Scientist: What surface of the target does this nanobody cover?

Colleague: A largely helical, leucine-rich patch, with its adjoining loops, on an XRE family transcriptional regulator from Corynebacterium. The structures and outcomes here are all model predictions, untested by experiment.

Scientist: The target sequence is MGKTSVENFDAGKFRQIREAAGLSVTDLAKQSGISRGAISQWENGISTPSVARLTAVLAVLDSHASEVLDVVPTDFDLRTLRILSGLTRSDVATFLKLSESGWGDIERGTTPLSVARIEPLSKLLGTDQTTIVRAAQRTIDNNR

The starting nanobody is EVQLVESGGGLVQAGGSLRLSCVASGISSLSAALAWYRQPPGNERDWVATINLLGTNYADSVKGRFTVSRDNAKNTLYLQMNSLEPEDTATYYCWDVRKKIWGQGTLVTVSS

Numbering runs sequentially along each chain, with no antibody scheme. The first step is Ala33Tyr in CDR1, where alanine only grazes target Ser85. Is that likely to hurt the interaction?

Colleague: Yes, it likely hurts. The variant has no reliable pose, so there are no contacts to explain why.

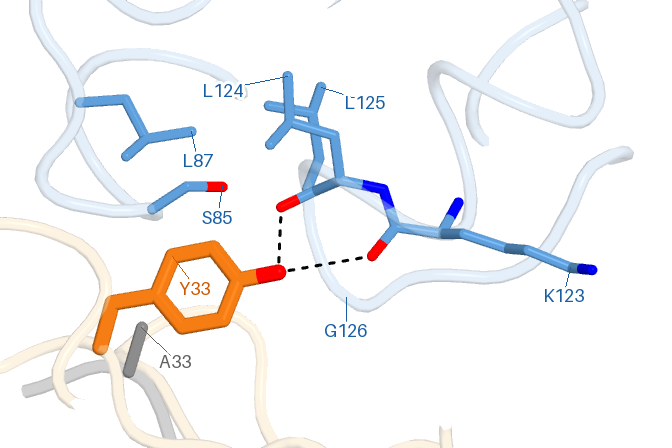
Ala33Tyr near target Ser85 and Leu124, with the old side chain gray, the new one orange and target residues blue. Throughout, dashed lines are the polar contacts of just the one model drawn; the discussion ignores those that don't recur across predictions.

Scientist: In CDR3, Arg98 forms a salt bridge with target Asp91. Does Arg98Leu damage the interface?

Colleague: Yes, predicted binding suffers, and the pose is uncertain. Leucine cannot pair with a charge, and this sequence may have nothing to compensate.

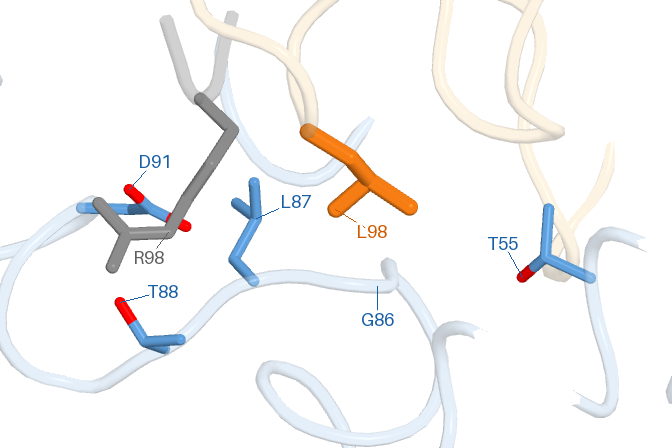
Arg98Leu near target Leu87 and Asp91.

Scientist: Ala32 in CDR1 rests against target Thr55. Does Ala32Leu favour binding or disfavour it?

Colleague: The prediction disfavours it. No clear pose emerges; perhaps there is little room against that helix.

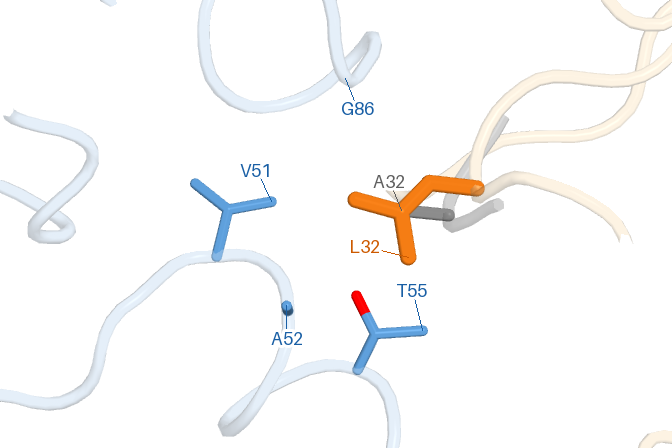
Ala32Leu near target Val51 and Thr55.

Scientist: Next, Ala32Leu comes with Leu54Ile in CDR2, where leucine touches target Phe76, Leu81 and Leu84. Does the pair bind better?

Colleague: No, it is predicted to bind worse, without a dependable pose. Ala32Leu already loses alone, so this says little about isoleucine.

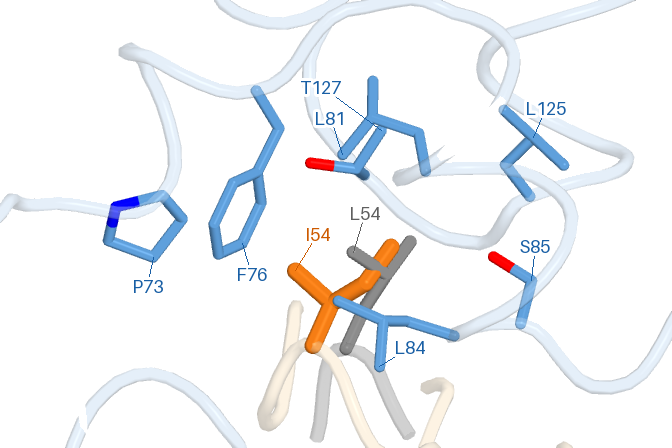
Leu54Ile near target Phe76, Leu81 and Leu84.

Scientist: Is Leu54Met, at that same hydrophobic spot, likely to hurt?

Colleague: No, the predicted interaction stays about the same. Methionine keeps target Leu81 and Leu84 but loses Phe76, while binder Leu53 gains a backbone hydrogen bond to target Ala65. One oily side chain seems to stand in for another. The parent sequence, our best so far, remains the starting one.

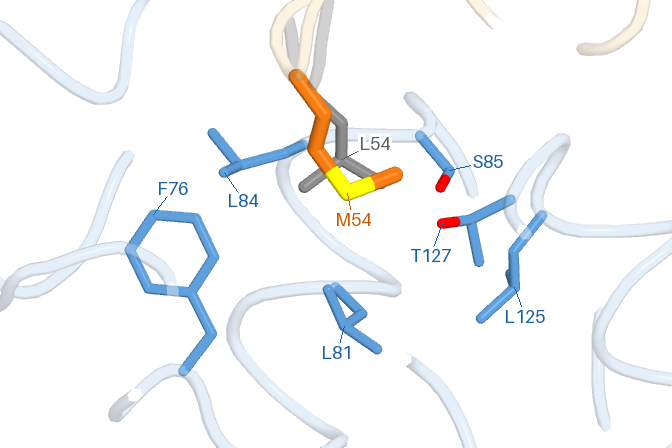
Leu54Met near target Phe76, Leu81 and Leu84.

Scientist: Binder Leu53 in CDR2 nestles among target Val51, Thr55, Ala65 and Leu84, with a backbone hydrogen bond to Leu84. Does Leu53Gly with Leu54Ile damage the interface?

Colleague: Yes, binding likely suffers, and the model cannot place the binder reliably. Glycine would leave that hydrophobic site empty, though the two swaps cannot be separated here.

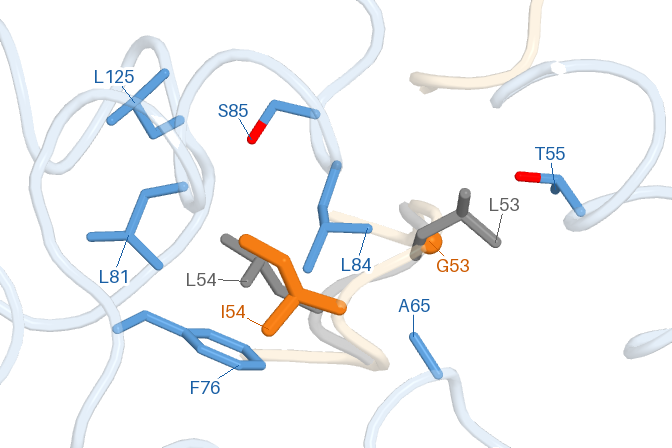
Leu53Gly and Leu54Ile near target Thr55, Ala65, Leu81 and Leu84.

Scientist: Leu53Gly with Arg98Leu changes both that packing residue and the partner of target Asp91. Is binding favoured or disfavoured?

Colleague: Strongly disfavoured in the prediction, with no trustworthy pose. Losing a hydrophobic anchor and a salt bridge together may be too much.

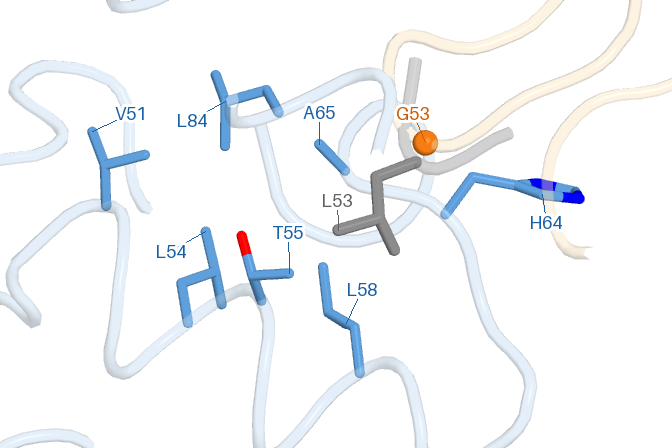
Leu53Gly near target Val51, Thr55, Ala65 and Leu84.

Scientist: Does Leu53Lys, in the site between target Val51 and Leu84, make it bind better?

Colleague: No, predicted binding is far worse and the pose is unresolved. Burying a charge among mostly nonpolar side chains is probably costly.

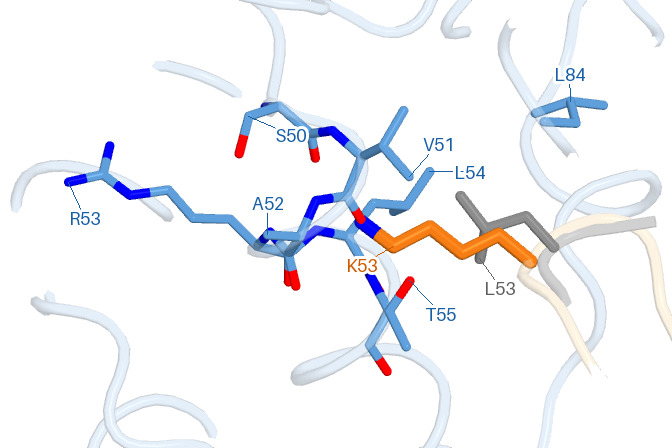
Leu53Lys, laid onto the parent's pose, near target Val51, Thr55 and Leu84.

Scientist: Now Ala33Tyr and Arg98Leu come together, replacing the faint contact with target Ser85 and the salt bridge to Asp91. Is that likely to hurt?

Colleague: No, it should actually help a great deal, and this becomes the parent sequence. Tyr33 lies against target Ser85 and Leu125 and hydrogen-bonds to the backbone of Leu124 and Gly126. Leu98 settles on target Gly86 and Leu87. Binder Leu54 trades target Phe76 for Leu125, while binder Thr50 and Asn57 lose their packing on Gly126.

Tyrosine offers both a ring for packing and a hydroxyl for exposed backbone, and leucine suits the nonpolar loop. Each swap loses alone, so the gain belongs to the pair, though the contacts don't show why they need each other.

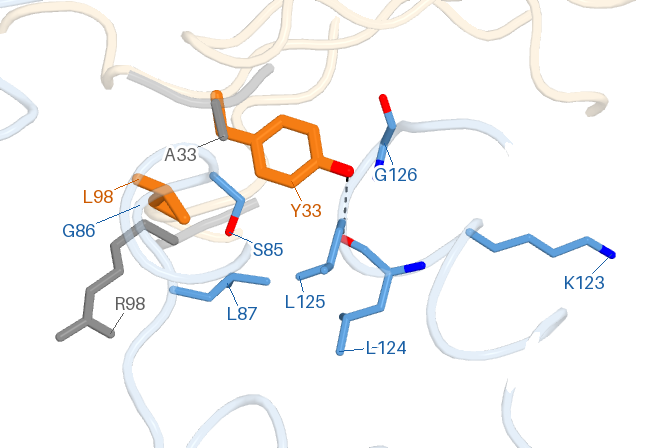
Ala33Tyr and Arg98Leu near target Ser85, Leu87, Leu124 and Gly126.

Scientist: In this parent sequence, Ala32 still touches target Thr55. Does Ala32Leu damage the interface here?

Colleague: Yes, predicted binding suffers badly, with no settled pose. Losing in both backgrounds suggests this spot is too tight for leucine.

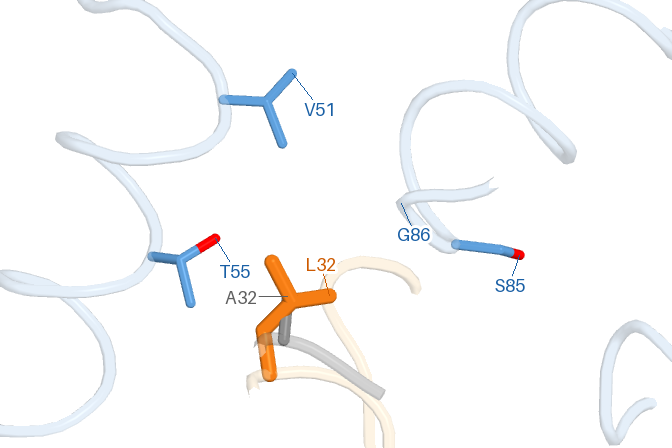
Ala32Leu near target Thr55 and Gly86.

Scientist: Binder Leu54 now contacts target Leu81, Leu84 and Leu125. Does Leu54Ile alone favour binding or disfavour it?

Colleague: The prediction favours it, so it joins the parent sequence. Isoleucine touches the same three leucines. Elsewhere, binder Tyr33 and Thr50 gain packing on target Gly126, and binder Asn57 on Thr127. Branching closer to the backbone may seat CDR2 a little differently. The earlier losses with isoleucine may have come from its companion swaps or the different background.

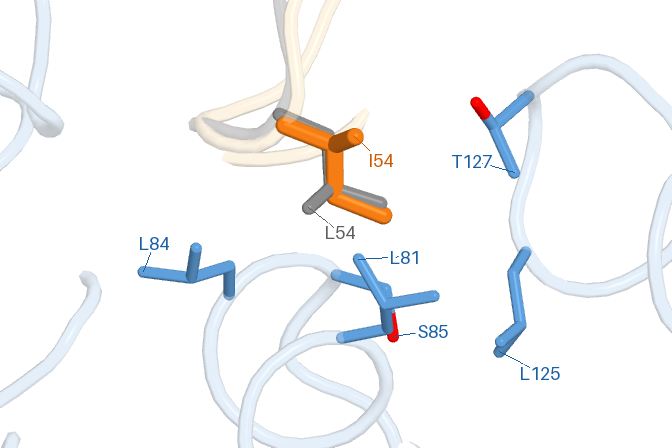
Leu54Ile near target Leu81, Leu84 and Leu125.

Scientist: Tyr33 spans target Ser85 and Leu124 to Gly126, and Asn57 in CDR2 packs against target Thr127 and hydrogen-bonds to its backbone. Does Tyr33Glu with Asn57Gly improve binding?

Colleague: No, it is expected to bind far worse. Glu33 keeps only target Ser85, and Gly57 makes a backbone hydrogen bond to Gly126. Binder Leu53, Ile54 and Leu98 lose target Leu54, Leu125 and Leu87, respectively. Glutamate probably cannot replace the ring and its hydrogen bonds, but the glycine may contribute too.

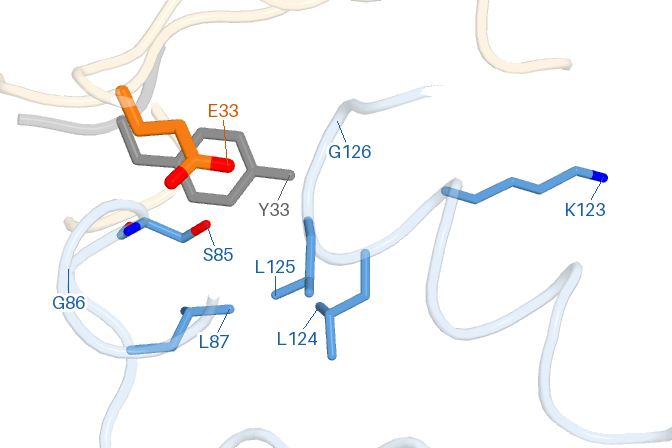
Tyr33Glu near target Ser85, Leu124 and Gly126.

Scientist: Tyr33Asn with Leu53Pro alters that same tyrosine and the leucine lying on target Val51, Leu54, Thr55, Ala65 and Leu84. Is it likely to hurt?

Colleague: Yes, it likely hurts a lot, and no firm pose remains. Asparagine may be too short and proline may distort CDR2, but neither swap is isolated.

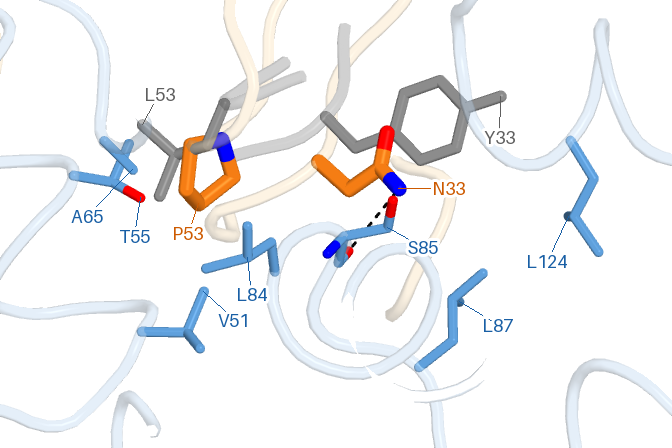
Tyr33Asn and Leu53Pro near target Val51, Leu84, Ser85 and Leu124.

Scientist: Asn52 in CDR2 touches target Ser85 and hydrogen-bonds to the backbone of Leu125. Does Asn52Tyr damage the interface?

Colleague: Yes, predicted binding drops sharply, leaving the pose in doubt. A bulky ring probably cannot fit where the compact amide makes its bond.

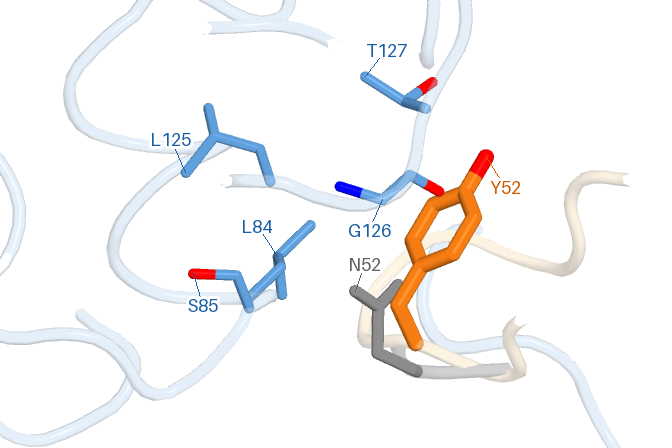
Asn52Tyr, laid onto the parent's pose, near target Ser85 and Leu125.

Scientist: Does Leu53Tyr, in the site lined by target Val51, Ala65 and Leu84, favour binding or disfavour it?

Colleague: The model strongly disfavours it and finds no convincing pose. Since every replacement here loses, alone or paired, the site seems to want leucine's size and nonpolar shape.

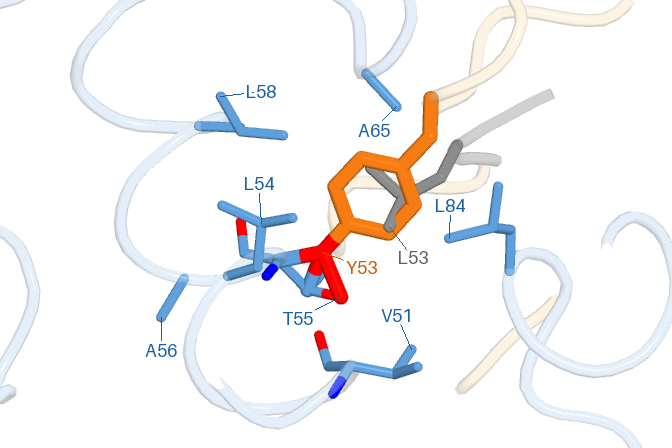
Leu53Tyr near target Val51, Thr55, Ala65 and Leu84.

Scientist: Tyr33Leu with Ile54Trp changes the tyrosine bonded to target Leu124 and Gly126, and the isoleucine against target Leu81, Leu84 and Leu125. Does it bind better?

Colleague: No, predicted binding is far worse, with no credible pose. Leucine lacks the hydroxyl and tryptophan may be too large; either could be responsible.

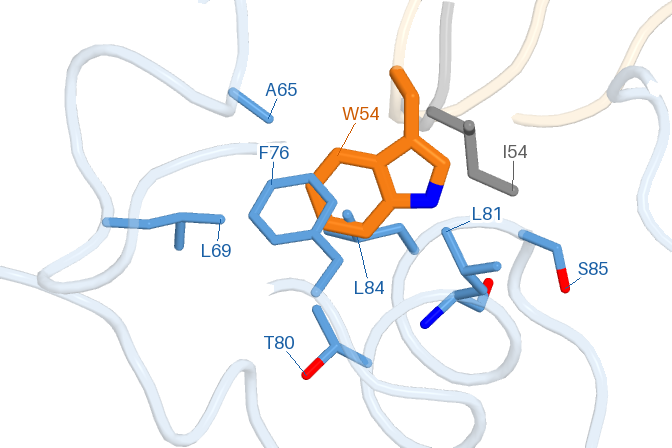
Ile54Trp, laid onto the parent's pose, near target Phe76, Leu81 and Leu84.

Scientist: Which design is best overall?

Colleague: The one carrying Ala33Tyr, Leu54Ile and Arg98Leu. It has a confidently modelled interface and is predicted to bind far better than the start.

Its sequence is EVQLVESGGGLVQAGGSLRLSCVASGISSLSAYLAWYRQPPGNERDWVATINLIGTNYADSVKGRFTVSRDNAKNTLYLQMNSLEPEDTATYYCWDVLKKIWGQGTLVTVSS

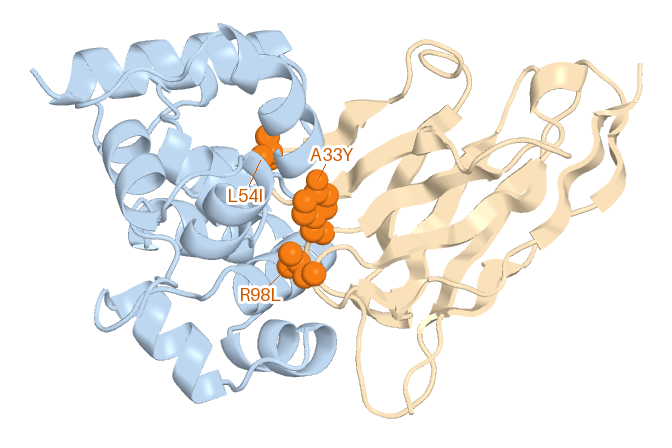
The whole final complex, with the target pale blue, the binder pale orange and side chains that differ from the start as orange spheres.

Scientist: So what does this target want from a binder?

Colleague: The predictions favour medium-sized hydrophobic side chains in CDR2: Leu53 among target Val51, Thr55, Ala65 and Leu84, and Ile54 against target Leu81, Leu84 and Leu125. They favour hydrogen bonds from binder Tyr33, Asn52 and Asn57 to the target backbone from Leu124 to Thr127. Tyr33 should come together with binder Leu98, which covers target Gly86 and Leu87, even at the cost of a salt bridge.

They argue against extra bulk at binder positions 32 and 52, and against charge or an aromatic ring at 53. On evidence from paired swaps only, they also discourage glycine or proline at 53, tryptophan at 54, glycine at 57 and giving up Tyr33.